The target was a NUDIX hydrolase from Polyangium, and the binder was a nanobody (VHH). Residues are numbered sequentially along each chain, not by an antibody scheme.

Target sequence: MKRFVRVIIRTTQGRFLVLRELSRPWWNFPGGKVERDESPIEAARRELMEEVGLDVEPAELELIDHGVFDVRGVAWEGFFYFAHHVRGEAKPREGEDVVSLSWSTLEELSSLASLPGLLEDVARLVQTRGPSTRQR

Starting nanobody: QVQLVETGGGLVQAGGSLRLSCAASGNISGANVWGWFRQAPGKQRELVAAIRSSGSTNYADSVKGRFTISRDNTKGSVYLQMNSLKPEDTAVYYCAAFNFWLSSDGDDYWGRGTQVTVSS

Folding the sequences together gives this model.
Amino acid sequence: MKRFVRVIIRTTQGRFLVLRELSRPWWNFPGGKVERDESPIEAARRELMEEVGLDVEPAELELIDHGVFDVRGVAWEGFFYFAHHVRGEAKPREGEDVVSLSWSTLEELSSLASLPGLLEDVARLVQTRGPSTRQR
Amino acid sequence: QVQLVETGGGLVQAGGSLRLSCAASGNISGANVWGWFRQAPGKQRELVAAIRSSGSTNYADSVKGRFTISRDNTKGSVYLQMNSLKPEDTAVYYCAAFNFWLSSDGDDYWGRGTQVTVSS
């Protein structure tokens, strides 16, 4: 079964890290496809480093939501992680398709995302957790 | 392989209306967003309107109040009603169906596009 990951990162002020790729007109959480011979946690760590240059320990990734759906006749498993602690400063990485980053509130997620409600629905799942980073 | 086909494009004078239709050649299960995108020459493709499986809609600011997206859940067809058209709306319009959480272009369904030309 094919698998993908998305990683939710929240600041002390309740802002969430979202990015926009060159090939897409909408914002999304960091993440991507799980590669062959890679676990979802390994993929989450790899995608964070590749896309935005953030490091996270495996023990700091909490699975907060999980789903399965059929895309073009192929079943996909989706893994949504909250990162309890990340290290580094988020930046678009050279050689990646990422063109913009934003640290967005729940309200801004509703207005910044090209498809309001999807990002916000996931972000609400982690409102009671502590922040992923001391960044405000 | 499932394909999306757009119809309803064409030449229209400013202030006029067009209705775009998008039909799928088969089942597009797994999609949770359907949308219309447009691309003018020399510009990046931009979202025009989207509708989620819940029925919730989203519109580009430039088309709010003028364009309406809808979906026939039974047929799986998606429509874009375009009113009060402006020359700035001139573009190739694409229908798309995709799962929002997947980032790869290879997992989306896209139409070939239909030309809309709005003359002054």
């Amino acid at each position: 079964m094919k698998r993908f990951v998305r990683v939710i990162i929240r600041t002390t002020q309740g802002r969430f890290l979202v990015l926009r790729e060159l090939s897409r007109p909408w914002w999304n959480f960091p993440g991507g496809k799980v590669e062959r011979d890679e676990s979802p946690i390994e993929a989450a760590r790899r995608e964070l480093m590749e896309e935005v240059g953030l490091d996270v320990e495996p023990a700091e990734l909490e699975l907060i939501d999980h789903g399965v759906f059929d895309v073009r006749g192929v079943a996909w498993e989706g893994f949504f992680y909250f990162a309890h602690h990340v290290r580094g400063e988020a930046k678009p990485r050279e050689g990646e398709d990422v063109v913009s980053l934003s640290w967005s509130t729940l309200e801004e997620l509703s207005s910044l995302a090209s498809l309001p409600g999807l990002l916000e629905d996931v972000a609400r799942l982690v409102q009671t957790r502590g922040p992923s980073t001391r960044q405000r | 392989q499932v394909q999306l086909v757009e119809t309803g494009g064409g030449l229209v004078q400013a202030g006029g209306s067009l209705r775009l239709s998008c039909a799928a050649s088969g089942n597009i299960s797994g999609a949770n967003v359907w949308g219309w995108f447009r691309q003018a020459p020399g510009k990046q493709r931009e979202l025009v309107a989207a509708i989620r499986s819940s029925g919730s809609t989203n519109y580009a600011d430039s088309v709010k109040g003028r364009f309406t997206i809808s979906r026939d859940n039974t047929k799986g067809s998606v429509y874009l009603q375009m009113n009060s058209l402006k020359p700035e709306d001139t573009a190739v319009y694409y229908c798309a169906a995709f799962n929002f959480w997947l980032s790869s272009d290879g997992d989306d369904y896209w139409g070939r596009g239909t030309q809309v030309t709005v003359s002054s």

The site on the target combined hydrophobic strand and helix residues, including Phe4, Phe80, Leu118 and Leu119, with loops carrying Trp26 and Leu115. Its charged residues included Glu21, Arg24, Lys33 and Arg72. Every structure and outcome here was computed, and nothing was measured in a lab. Each candidate was made from the best design so far and compared with it.

## Candidate 1: F98I

The binder's Phe98, in CDR3, rested against target Trp26 and Leu115. With F98I, engagement was predicted to improve, and the swap was kept. Isoleucine retained both partners, while binder Ala50 and Arg52 gained contact with target Pro116, and Arg52 formed a salt bridge with target Asp121. The smaller hydrophobic side chain may have let CDR2 settle closer.

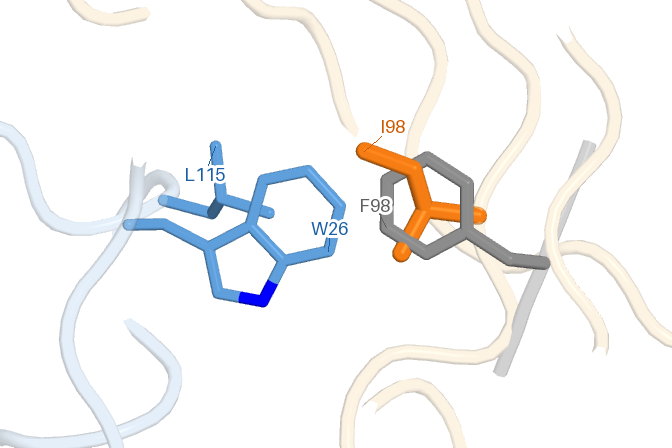
F98I beside target Trp26 and Leu115, with the old side chain gray, the new one orange and target residues blue. Only one of the repeated predictions is pictured each time, with dashes for its possible hydrogen bonds; only those that persist from model to model count as bonds in the text.

## Candidate 2: F100W

Phe100 in CDR3 sat among target Trp26, Asn28, Leu115, Leu118 and Leu119, with a backbone hydrogen bond to Asn28. The predicted outcome of F100W was a large loss of affinity, and phenylalanine stayed. The nanobody could no longer be placed reliably on the target. The larger indole probably did not fit the space that held the phenyl ring.

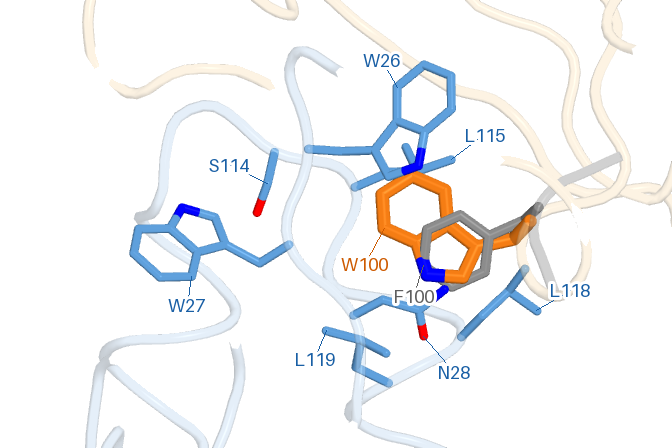
F100W among target Trp26, Asn28, Leu115, Leu118 and Leu119.

## Candidate 3: A31M and Y109E

Ala31 in CDR1 had no consistent target contact, and Tyr109 in CDR3 lay against target Arg72. Together, A31M and Y109E made for a better predicted binder, and both were carried forward. Both new side chains touched Arg72, with Glu109 adding a salt bridge, and binder Asn27 also engaged it. Surrounding this arginine may have helped, though neither swap could be credited separately.

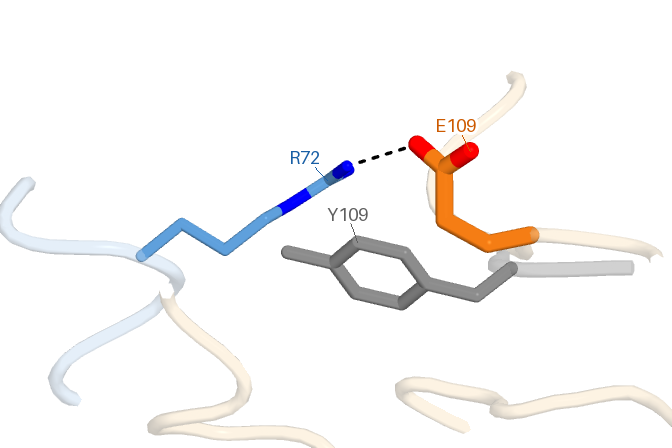
Y109E beside target Arg72.

## Candidate 4: G106E

Gly106 in CDR3 only grazed target Arg24 and Arg72. G106E lowered the modelled affinity, and this candidate was set aside. The glutamate formed a salt bridge with target Lys33, and binder Met31 and Leu102 gained contacts, but binder Ser103 lost its hydrogen bonds to target Arg24 and Trp26. Rearranging the loop may have cost more than the charge pair returned in this background.

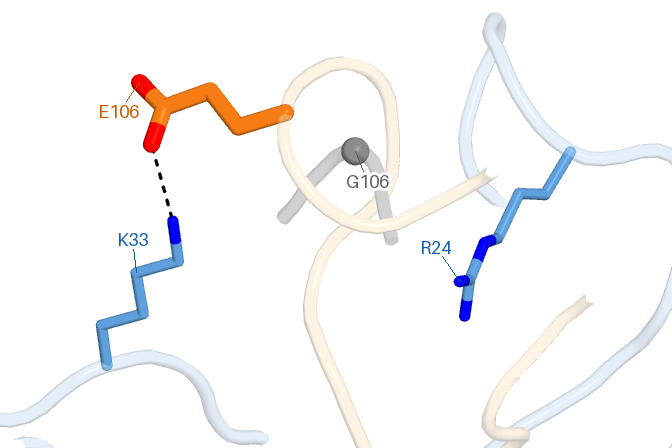
G106E with target Arg24 and Lys33.

## Candidate 5: R52S and G106E

Arg52 in CDR2 touched target Pro116 and Leu118, hydrogen-bonded to the Pro116 backbone and paired with Asp121. Binder Gly106 still made little contact. With R52S and G106E together, engagement was expected to strengthen, and both were kept.

Ser52 retained only the Leu118 contact, while Glu106 paired with target Lys33 and made a backbone hydrogen bond to Arg72. Since G106E alone had fared worse, R52S made the difference here, despite giving up a salt bridge. A short side chain may have eased the fit against the target's helix.

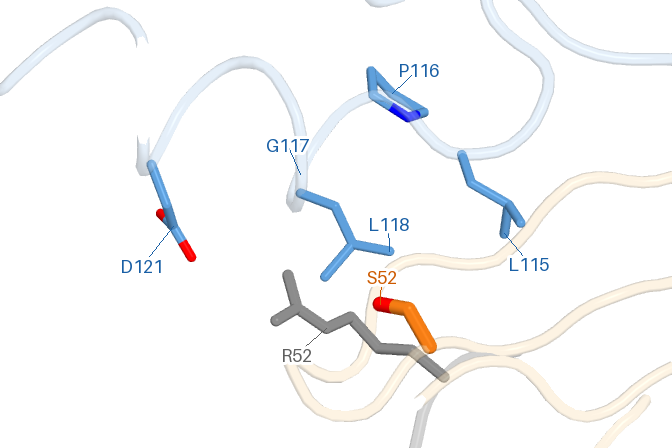
R52S near target Pro116, Leu118 and Asp121.

## Candidate 6: S103D

Ser103 in CDR3 hydrogen-bonded to target Glu21 and had a backbone hydrogen bond to Arg24. For S103D, the prediction was essentially no change in affinity, and serine stayed. Aspartate put a negative charge near Glu21, and binder Asn58 lost hold of target Ser114. Both changes looked unfavorable, so the contacts did not explain the tolerance.

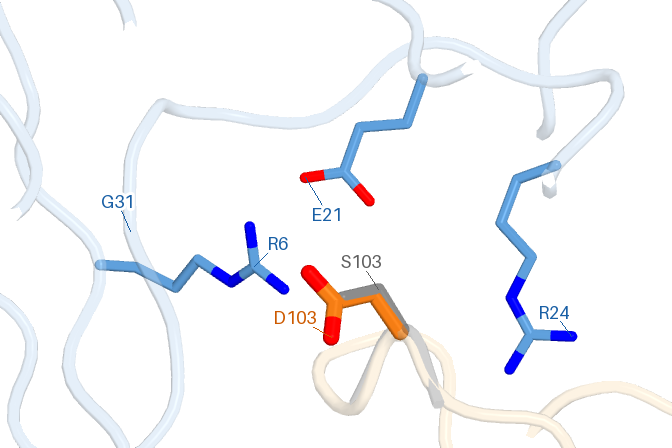
S103D near target Arg6, Glu21 and Arg24.

## Candidate 7: S29G and S56L

Ser29 in CDR1 brushed target Asp70, and Ser56 in CDR2 brushed target Leu115 and Gly117. S29G with S56L made for a far worse predicted binder, and both were dropped. Gly29 bonded backbone to backbone with target Arg72, while Leu56 found little to touch. Other contacts shifted, with binder Asn27 and Ser103 losing hydrogen bonds to target Asp70 and Glu21, respectively. A looser CDR1 or a poorly buried leucine could have been responsible.

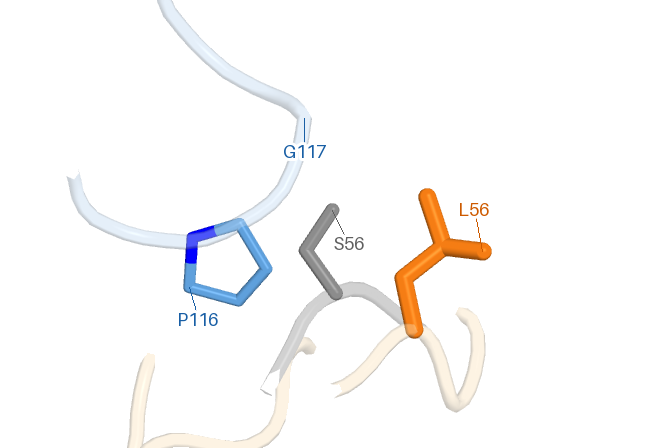
S56L beside target Pro116 and Gly117.

## Candidate 8: N58G and E109Y

Asn58 in CDR2 touched target Ser114 and hydrogen-bonded to its backbone, while binder Glu109 paired with target Arg72. N58G and E109Y left the computed affinity about the same and were not adopted. Gly58 made only marginal contact, Tyr109 lay against Arg72, and binder Glu106 lost its salt bridge to target Lys33. Neither salt bridge therefore seemed essential, unless the swaps offset each other.

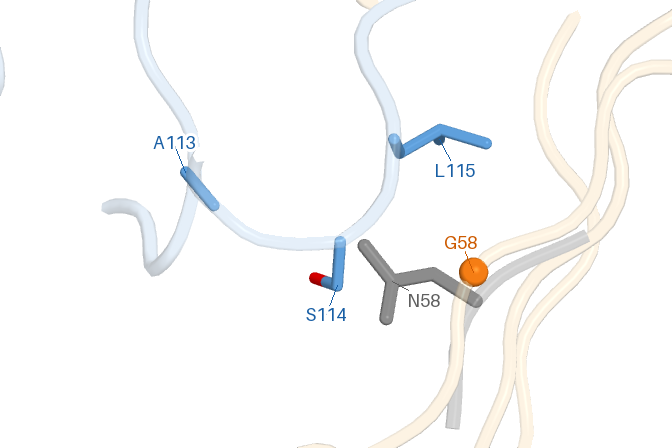
N58G near target Ala113, Ser114 and Leu115.

## Candidate 9: S56N and S103F

Binder Ser56 lay at the edge of target Leu115 and Gly117, and binder Ser103 bonded to target Glu21 and Arg24. With S56N and S103F, engagement was predicted to be preserved, and the best design so far stood. Asn56 scarcely reached Gly117. Phe103 spread across target Phe4, Arg6, Gly31, Gly32 and Lys33, while binder Glu106 lost its pairing with Lys33. The added packing may have balanced the lost polar contacts.

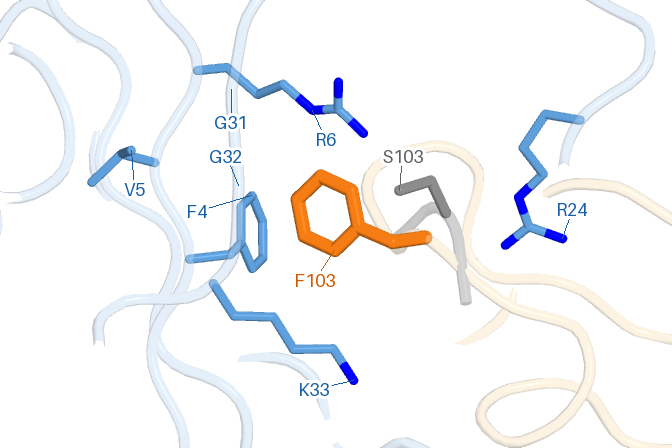
S103F among target Phe4, Arg6, Gly31, Gly32 and Lys33.

## Candidate 10: S56L and S104P

Binder Ser56 hardly engaged the target, and Ser104 in CDR3 had a backbone hydrogen bond to target Arg24. The predicted outcome of S56L with S104P was a loss of affinity, and neither was kept. Proline preserved that bond and touched target Glu21 and Arg24, but the pose shifted and CDR1 lost its hydrogen bonds to target Asp70. Proline may have constrained the loop, although S56L, shared with candidate 7, was also suspect.

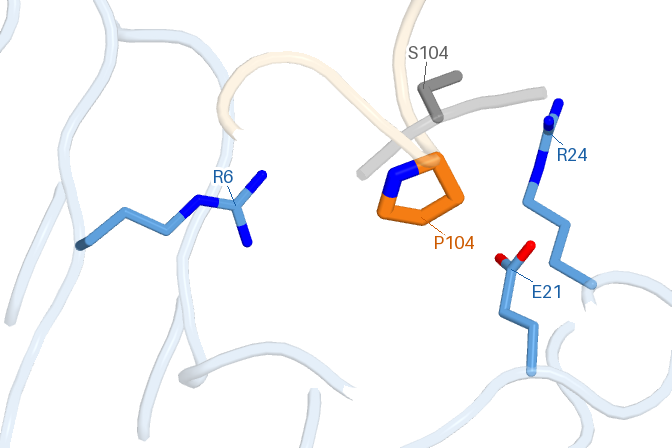
S104P near target Arg6, Glu21 and Arg24, with the old binder laid onto the new pose.

## Candidate 11: D105E

Asp105 in CDR3 formed a salt bridge with target Arg24. D105E made for a better predicted binder and was carried forward. The longer glutamate kept the charge but lost the bridge, only skimming target Ser23 and Arg24. The contacts did not account for the gain.

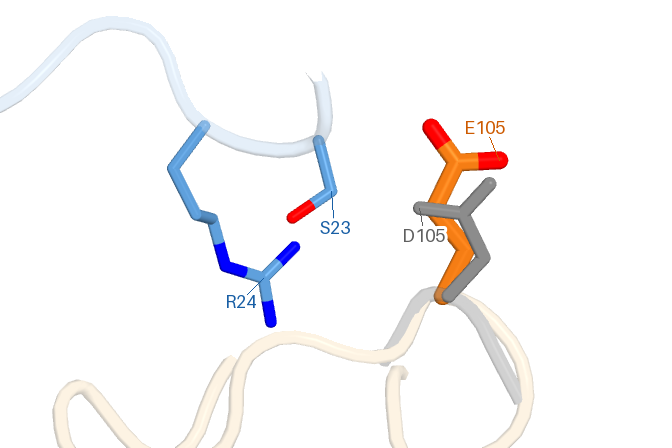
D105E beside target Ser23 and Arg24.

## Candidate 12: N58G and S103D

Binder Asn58 now rested on target Ala113, and binder Ser103 hydrogen-bonded to target Arg6, Glu21 and Ser23. N58G with S103D kept the modelled affinity roughly level, and neither was adopted. Gly58 only grazed target Ser114. Asp103 kept the backbone bond to Ser23 but sat near the like charges of target Glu21 and Glu51. Nearby target arginines may have softened the repulsion.

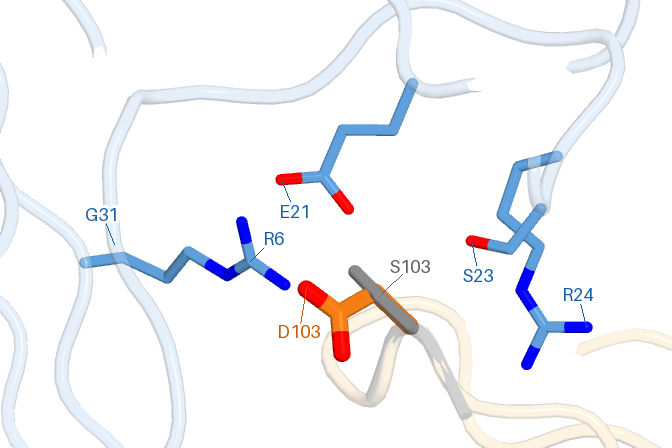
S103D with target Arg6, Glu21, Ser23 and Arg24.

## Candidate 13: W101F

Trp101 in CDR3 contacted target Phe4, Arg6, Asn28, Phe29, Phe69, Phe80, Leu118, Leu119 and Val122. With W101F, engagement was expected to weaken, and tryptophan stayed. Phenylalanine kept the backbone hydrogen bond to Arg6 but no longer reached Asn28, Phe69 or Leu119, and neighboring CDR3 hydrogen bonds rearranged. The smaller ring probably underfilled this largely hydrophobic pocket.

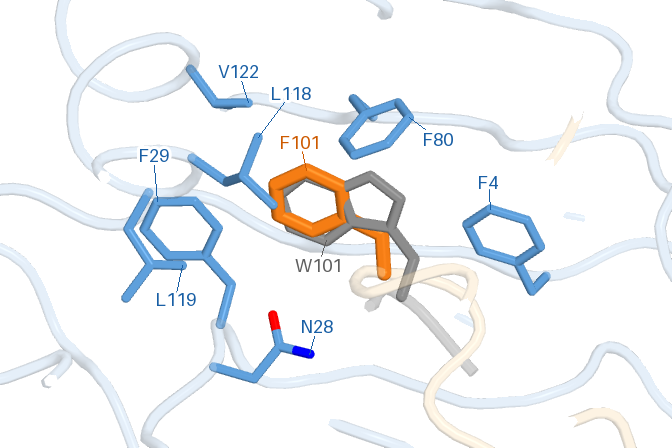
W101F among target Phe4, Asn28, Phe29, Phe80, Leu118, Leu119 and Val122.

## Candidate 14: S104G and D107E

In CDR3, Ser104 lightly touched target Arg24 and Lys33, and Asp107 paired with that lysine. For S104G with D107E, the prediction was about the same affinity, and the best design so far stood. Gly104 made a backbone hydrogen bond to Arg24, while Glu107 kept the salt bridge and reached target Trp76. Binder Ser103 lost its bond to target Ser23, so small gains and losses may have cancelled.

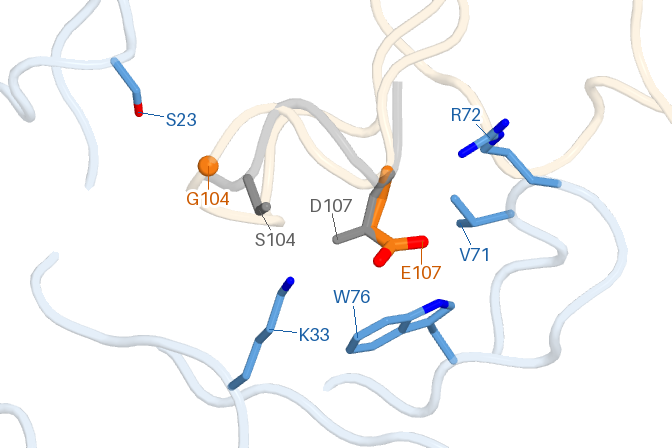
D107E and S104G with target Ser23, Lys33 and Trp76.

## Candidate 15: N58G

Binder Asn58 lay against target Ala113. On its own, N58G made for an essentially unchanged binder in the prediction and was not kept. Glycine formed a backbone-to-backbone hydrogen bond with target Ser114. As in candidates 8 and 12, the asparagine side chain appeared dispensable.

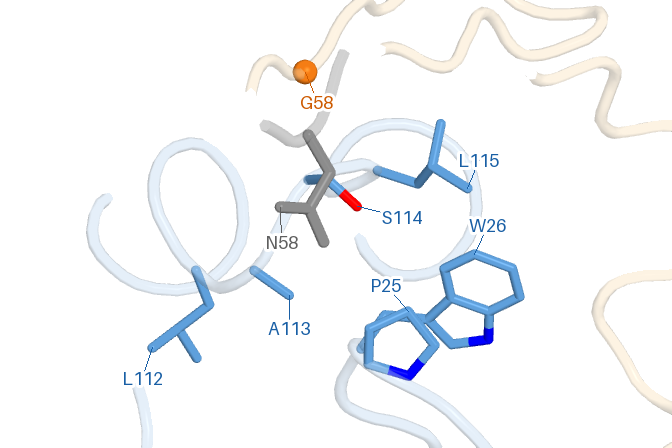
N58G beside target Ala113, Ser114 and Leu115.

## The final design

The best design overall was candidate 11, carrying A31M, R52S, F98I, D105E, G106E and Y109E. It was predicted to be a far better binder than the start, and its interface was modelled with confidence.

Final sequence: QVQLVETGGGLVQAGGSLRLSCAASGNISGMNVWGWFRQAPGKQRELVAAISSSGSTNYADSVKGRFTISRDNTKGSVYLQMNSLKPEDTAVYYCAAINFWLSSEEDDEWGRGTQVTVSS

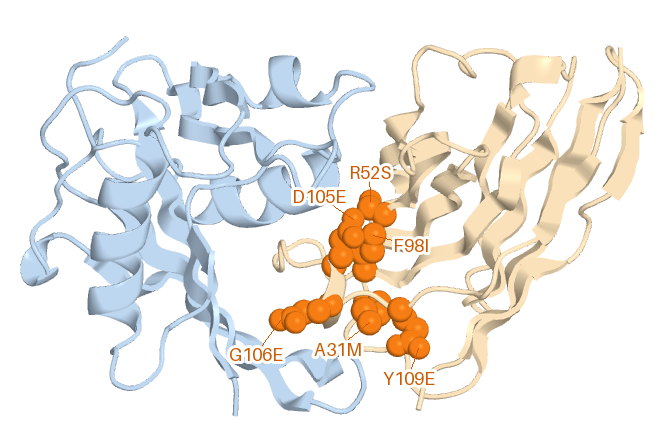
The final complex, with the target pale blue, the binder pale orange and side chains that differ from the start as orange spheres.

## What this target wanted

The predictions favored an interface carried by two closely sized aromatics in CDR3: Phe100 against target Trp26, Leu115 and the helix, and Trp101 in the pocket lined by target Phe4, Phe29 and Phe80. Isoleucine suited binder position 98 better than phenylalanine, and serine suited position 52 better than arginine, at least alongside Glu106.

Around this core, the favored design set acidic residues at binder positions 106 to 109 against target Lys33, Arg24 and Arg72. Individual salt bridges were a poor guide, however: adding one with G106E alone hurt, and position 105 did better as a glutamate without one. Positions 58 and 103 tolerated the replacements tried.

The predictions argued against enlarging Phe100 or shrinking Trp101. They also disfavored Leu56 combined with either Gly29 or Pro104, both pairings that cost CDR1 hydrogen bonding to target Asp70.